The target is DNA polymerase III subunit chi from Wohlfahrtiimonas.

Target sequence: MPNVSFYILSSDQFKDYVKVITKLAVKAFEAEHQVLIYSQDAEILKPVDDHLWSFDSERFVPHVWVSSDDEIDESDPVILASFEPAYVRKDLLIQVADQVPDNFAQYQRIIEVMYQTPECLAKGRERFRFYRSQGIEPTTIKL

Starting minibinder sequence: MLTEEEIIEILAYRLLDRWYEFNKDNPEAIEKYSTEEFREKLLAEFYIVATRELRRILKKLKKQ

A model of the two together, with the target as the first chain:
Amino acid sequence: MPNVSFYILSSDQFKDYVKVITKLAVKAFEAEHQVLIYSQDAEILKPVDDHLWSFDSERFVPHVWVSSDDEIDESDPVILASFEPAYVRKDLLIQVADQVPDNFAQYQRIIEVMYQTPECLAKGRERFRFYRSQGIEPTTIKL
Amino acid sequence: MLTEEEIIEILAYRLLDRWYEFNKDNPEAIEKYSTEEFREKLLAEFYIVATRELRRILKKLKKQ
């Protein structure tokens, strides 16, 4: 079962939400993890994709937003997807979808990101309860 | 007629231009970009990315 961490921002600003998602992906990449960023919402993934281009002035973080399982290359260290990949060898999921993906158990680690909007908090509480129903005790980190 | 290598080079330079457009208003990034060593490092990464992207494109064309 995955190790699950919830990162909870003190901000209610969408731009800060995007920055934290991006920062966590970059830090995981720098730690040599293979990362999938998952959300059904392109309005989240688009700015994350853009921010990965300019996150760090010192380096480019290789990343690709894939549209289907066919496009997944195991050598891409950071993948963004708005669908649940049927087959992926990423050890870290950054979960920013409304619902936990059905294949969540295949990941070694899951990072949840939440910010201070009623909608995000309500959906996040549902996902927190889901993990606990599966026997997982998530760690909470306040930013 | 363009070879696969020539296409990859075109894509890699377009990625470098895209990086510049994303970073041109960040003085720290532009200072790094002014060095040949940094540009060469970026371009090497973009050559790898462009190679992967060309392979994805060709895979889609074969499916159609």

All structures and binding changes here are computed predictions, not measurements.

Is the variant with F38->N, R52->G and E53->W predicted to bind the target more strongly? No, it appears to bind more weakly than the starting design. In the binder's third helix, W53 packs against target V64, but N38 loses the contact with target E58. G52 gives up the arginine's hydrogen bonds to target S75 and its salt bridge to D76. These losses may outweigh the new packing, though the three effects cannot be separated.

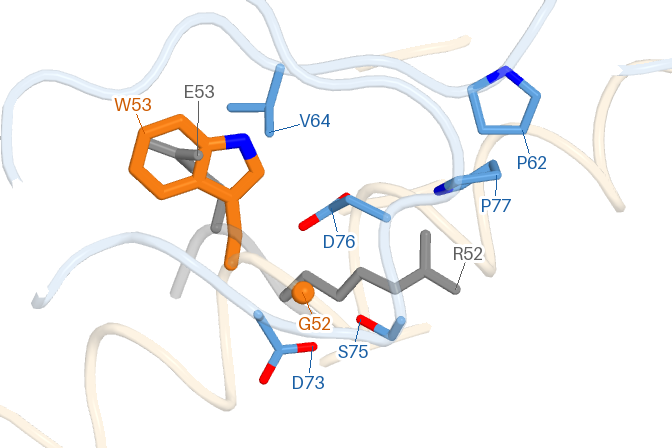
R52->G and E53->W near target V64, S75 and D76, with old side chains in gray, new ones in orange and target residues in blue. In every panel, a dashed line is a polar contact in that particular model; a bond that most other predictions lack is treated as absent in the text.

Is A29->V a neutral change as far as binding goes? No, it is predicted to be highly detrimental. The alanine, in the binder's second helix, rests against target S57, and with valine there is no reliable model of the complex. A branched side chain may be too bulky for this spot.

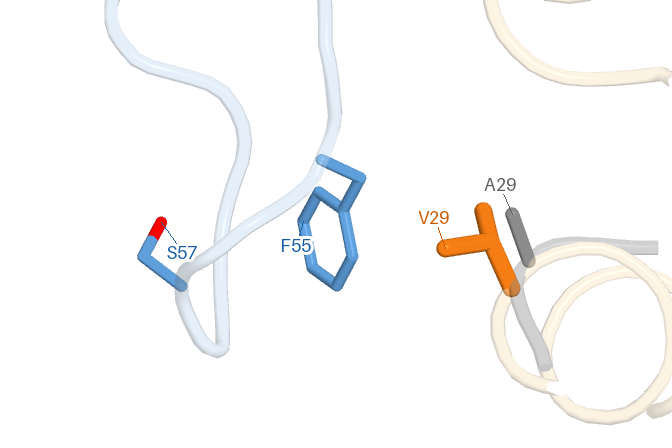
A29->V beside target F55 and S57.

Is binding diminished in the variant with L15->K, F22->H and I48->P? No, it is predicted to be enhanced, and this becomes the best design so far. In the binder's first helix, K15 lies against target W53, as the leucine did. H22 keeps the phenylalanine's packing on target D50 and W53 and adds a hydrogen bond to D50, as a polar ring can. Binder position 48 makes no lasting contact before or after.

Elsewhere, binder R18 gains a salt bridge to target D49, and binder W19 and K41 hydrogen-bond to the backbone of target R59 and E58, respectively. No single replacement can take the credit.

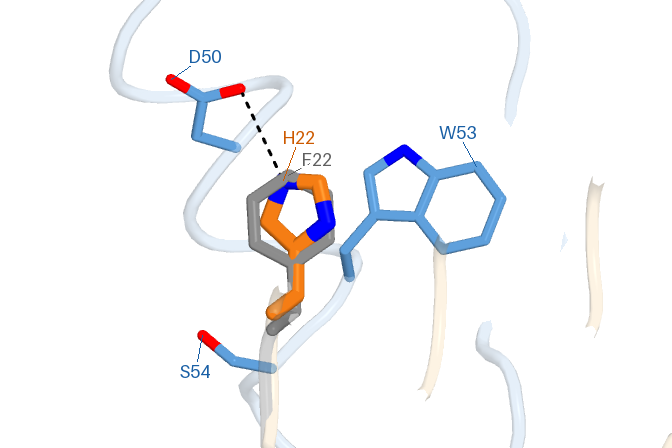
F22->H with target D50, W53 and S54.

What do R18->V, F38->L and R56->Y together do to complex formation? It is predicted to be strongly disfavoured, and no dependable pose emerges. In the best design so far, binder R18 pairs with target D49, binder F38 touches target E58, and binder R56 contacts target V64, E71 and D76. Removing two positive charges from an acidic interface is a plausible cause.

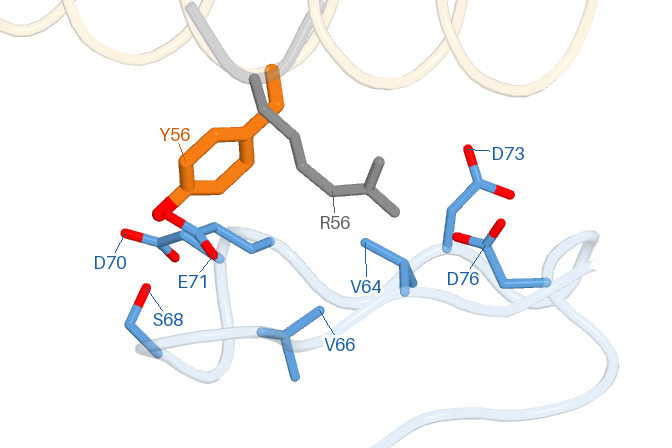
R56->Y, laid onto the earlier design's pose, near target V64, E71 and D76.

Does H22->V make the binder stick better to the target? No, it makes predicted binding much worse. Valine still touches target W53 and now meets S54, but loses both the packing and the hydrogen bond with D50. Binder W19 also loses its bond to the target backbone. A short, branched side chain seems a poor substitute for a ring here.

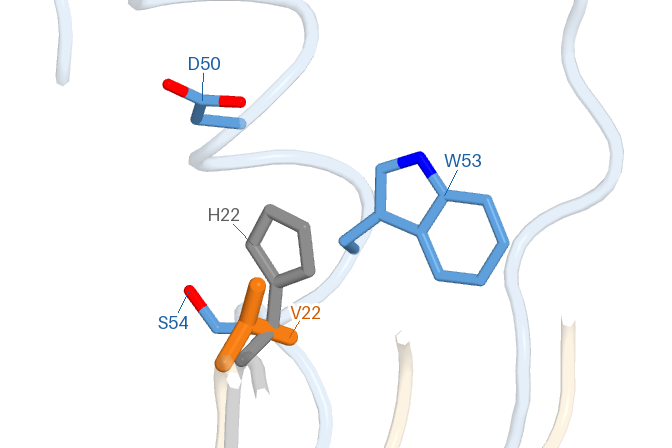
H22->V with target D50, W53 and S54.

Does the variant with W19->Q, F38->R and K41->T enhance binding? No, it sharply reduces predicted binding, leaving no credible pose. Binder W19 normally lies against target W53 and S57 and hydrogen-bonds to the backbone of R59, while binder F38 and K41 both engage target E58. Disturbing so many contacts along one target loop may explain the result.

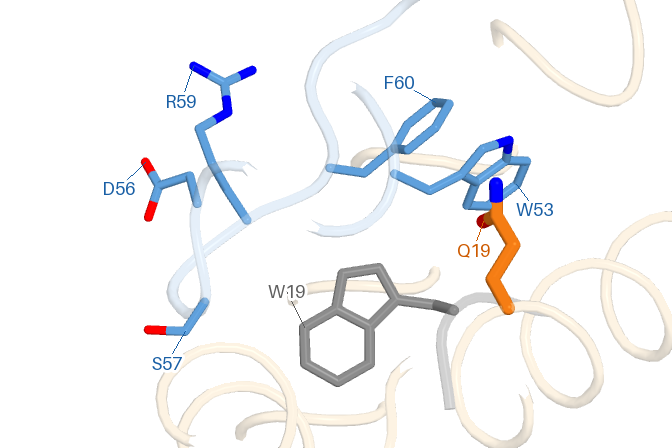
W19->Q, laid onto the earlier design's pose, near target W53, S57 and R59.

Is the variant with K15->M and V49->Q predicted to bind more strongly? Yes, it appears to, and it takes over as the best design so far. Binder M15 packs on target F60 as well as W53, and its flexible, nonpolar chain suits these aromatic rings. In the third helix, V49 only grazes target F60, whereas the longer Q49 packs against it and hydrogen-bonds to the backbone of target H63. Either replacement, or both, could account for the gain.

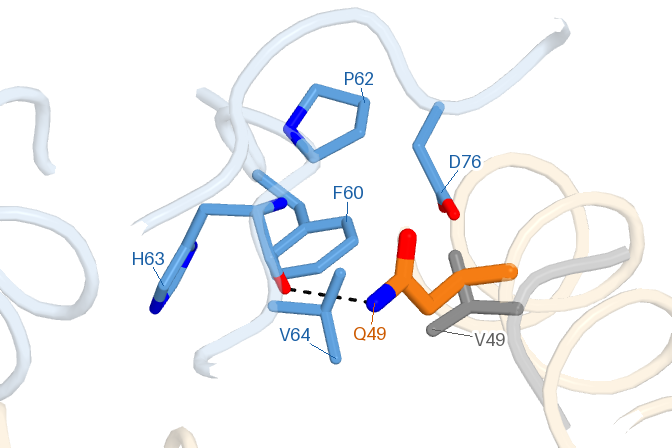
V49->Q near target F60, P62 and H63.

Is L42->H neutral for binding? No, it is predicted to be very detrimental. The leucine, in the binder's third helix, packs against target R59, while histidine merely brushes the loop from S57 to F60. Binder F38 and E45 lose contacts with that loop too, which suggests that a rigid, polar ring fits poorly here.

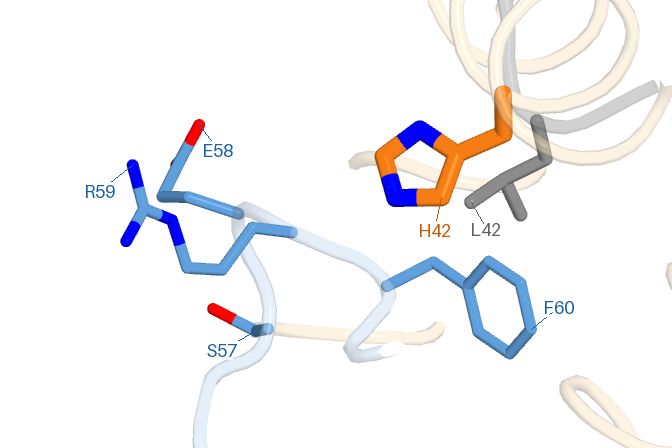
L42->H beside target S57, E58, R59 and F60.

Is binding diminished in the variant with H22->V, N23->T and R56->H? Yes, it is predicted to be greatly diminished. Binder V22 loses the hydrogen bond to target D50 and the packing on W53. T23 touches target S57 but lacks the asparagine's bond to the backbone of target W53. Binder H56 trades a salt bridge to target D76 for a hydrogen bond and leaves V64 and E71. Valine at 22 is already costly alone in an earlier design, so the share of the other two is unclear.

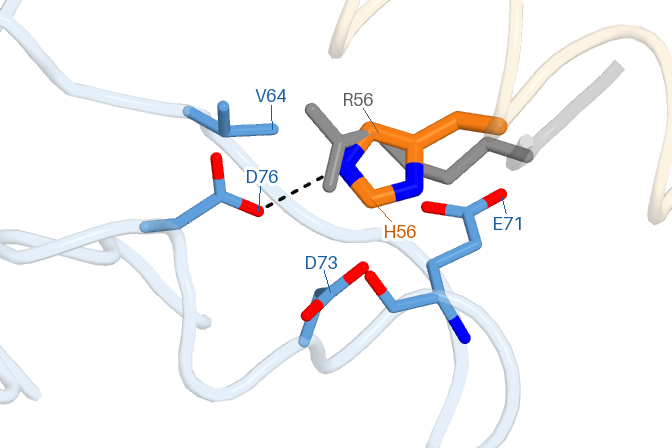
R56->H with target V64, E71, D73 and D76.

What is the outcome of I30->M for complex formation? It is predicted to be essentially unaffected, and the replacement is not kept. Neither side chain at this position in the binder's second helix makes sustained contact with the target.

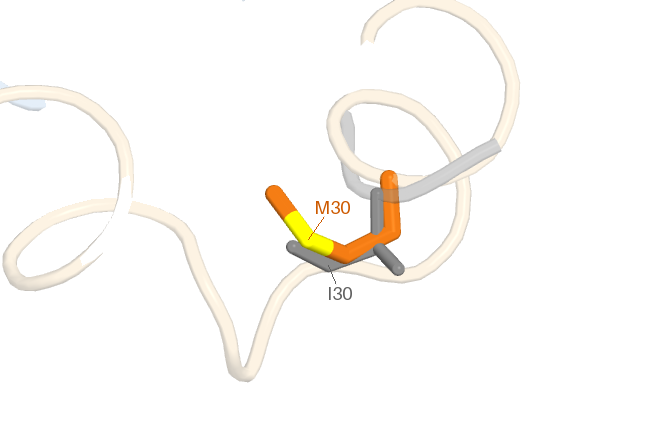
I30->M, with no target residue close enough to be drawn.

Does N23->Q help the binder stick to the target? No, it makes predicted binding worse. Glutamine still packs on target S54, but its backbone hydrogen bond goes to target D56 instead of W53. Binder M15 also loses contact with target W53 and F60. The chemistry is the same, so the extra length probably shifts the fit of the first helix.

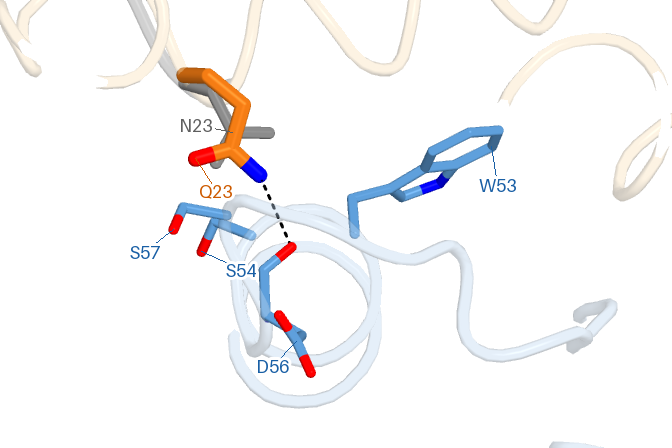
N23->Q with target W53, S54, D56 and S57.

Does the variant with A29->I, L42->Y and R55->L enhance binding? No, it greatly reduces predicted binding. Binder I29 presses on target S57, which the alanine now only skims. Y42 moves off target R59 to pack on E58 and hydrogen-bond to its backbone, and binder L55 forfeits the salt bridge to target D73. The result fits the earlier trouble with bulk at 29 and a ring at 42, without isolating either.

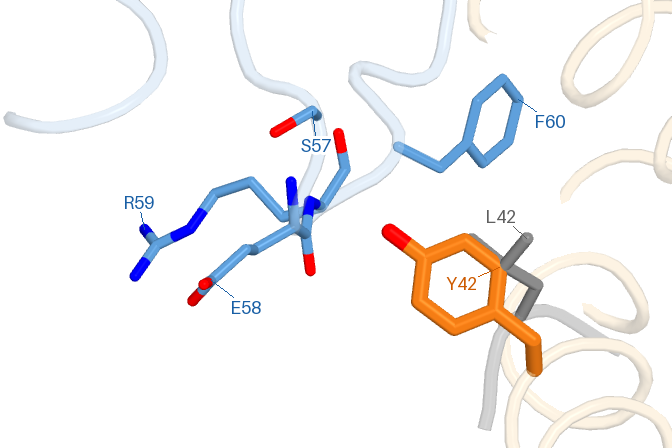
L42->Y beside target S57, E58, R59 and F60.

Is the R18->K variant predicted to bind more strongly? No, it appears comparable, and the arginine stays. Both side chains pack against target W53 from the binder's first helix. A long, positively charged chain of either kind seems to serve.

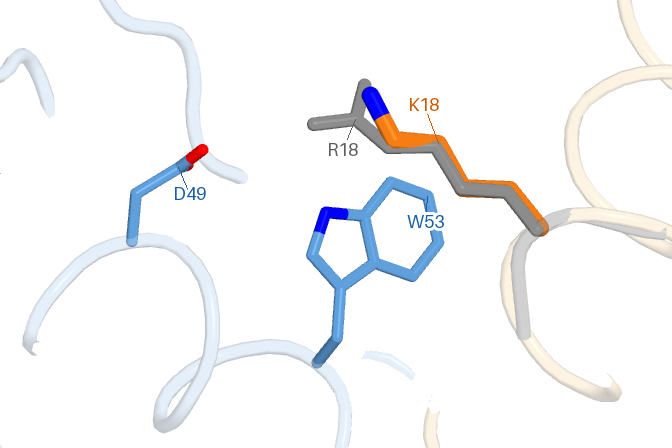
R18->K with target D49 and W53.

Are A29->K, K41->D and K63->W, taken together, neutral for binding? No, they are predicted to be strongly detrimental. Binder K29 makes only glancing contacts around target S54 to E58. D41 loses the hydrogen bond to the backbone of target E58, and W63, near the binder's end, loses the salt bridge to target D70. Both lost lysines face acidic residues, so poorer charge matching may contribute, as may bulk at 29.

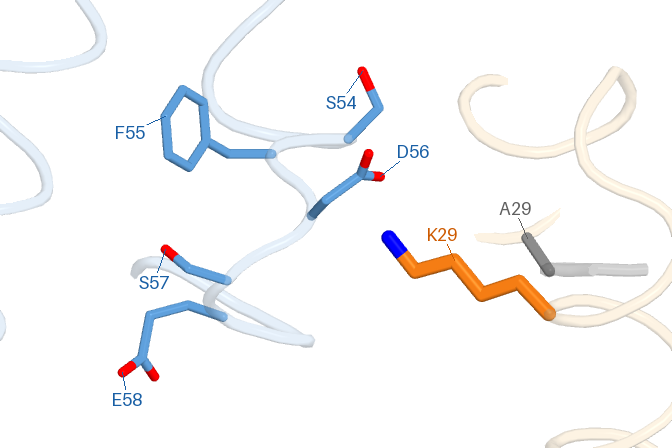
A29->K near target S54, F55, D56, S57 and E58.

Is binding diminished in the variant with M15->D and R56->T? Yes, it is predicted to fall a long way. Binder D15 still touches target W53 but no longer F60. T56 packs on target E71 and D73, yet lacks the arginine's salt bridge to D76 and its bond to the backbone of E71. Binder K59 and K63 also let go of target D70. A negative charge beside an aromatic ring and a missing positive charge among acids could both hurt.

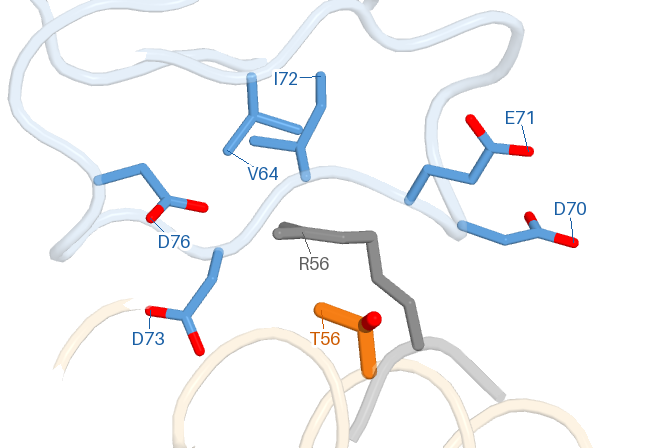
R56->T near target V64, D70, E71, D73 and D76.

How do E28->L, L42->M and K59->F affect complex formation? It is predicted to be disfavoured. Binder L28 removes a negative charge near target E58, and M42 packs on target F60 as well as R59, both of which look helpful. Binder F59, however, only packs against target D70, where the lysine hydrogen-bonds to the backbone. That loss may matter, but the contacts do not settle the cause.

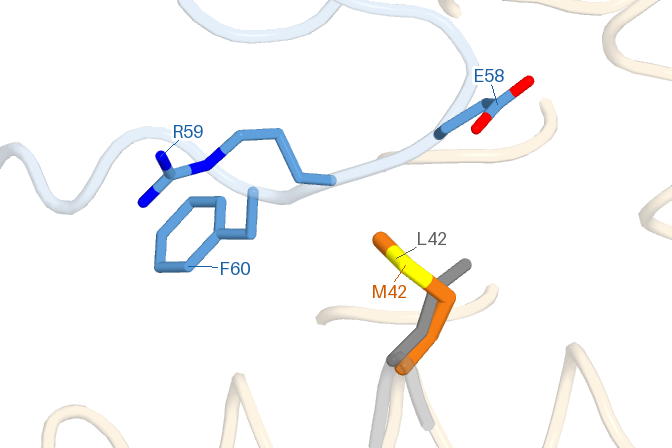
L42->M with target E58, R59 and F60.

Does F46->I make the binder stick better to the target? Yes, it improves predicted binding, and the replacement is kept. Both side chains pack on target F60 from the third helix. With isoleucine, binder W19 and E45 also reach that ring and Q49 meets target P62, although M15 leaves F60 and H22 loses its hydrogen bond to target D50. The smaller side chain may let its neighbours settle more closely around target F60.

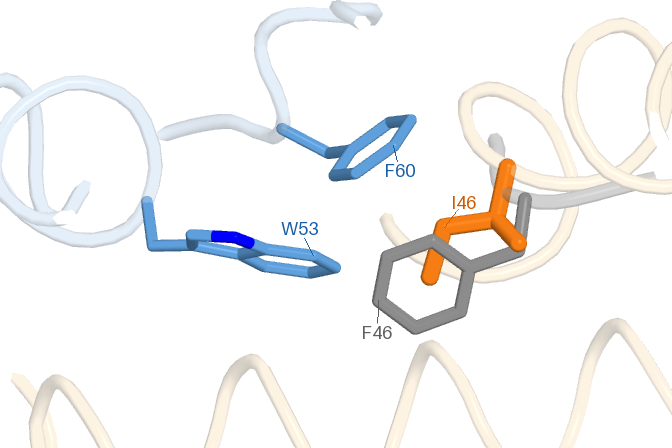
F46->I with target W53 and F60.

The best design overall carries L15->M, F22->H, F46->I, I48->P and V49->Q. It has a confidently modelled interface and is predicted to bind far better than the starting design.

Final sequence: MLTEEEIIEILAYRMLDRWYEHNKDNPEAIEKYSTEEFREKLLAEIYPQATRELRRILKKLKKQ

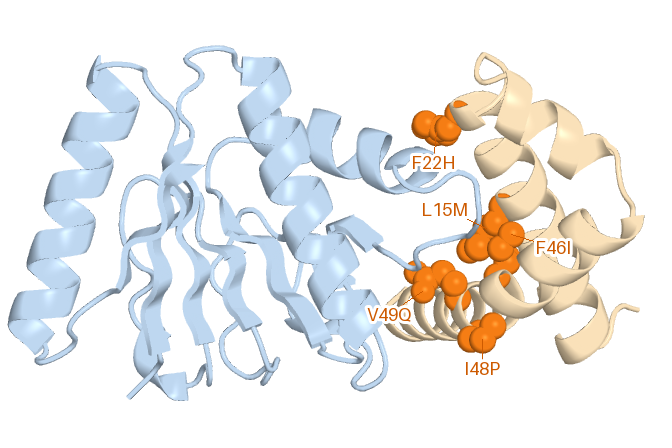
The final complex, with the target in pale blue, the binder in pale orange and side chains that differ from the start as orange spheres.

The predictions favour a binder that surrounds the target's aromatic W53 and F60. Binder M15, R18, W19 and H22 cover W53, and N23 bonds to its backbone. Position 18 accepts arginine or lysine, 22 prefers histidine to valine, and 23 prefers asparagine to the longer glutamine. Around target F60, the favoured arrangement has binder W19, leucine at 42, isoleucine rather than phenylalanine at 46, and E45 and Q49 making hydrogen bonds to the target backbone.

The predictions also favour long, positive side chains facing the target's acids. Binder K32 and K41 meet target E58, while binder R52, R55, R56, K59, K60 and K63 line the patch formed by target D70, E71, D73 and D76. Every variant that gives up one of these charges fares worse, though always with other replacements alongside. The clearest things to avoid are valine at binder position 22, histidine at 42, and valine at 29, where no larger side chain tried appears in a design that matches alanine's predicted binding.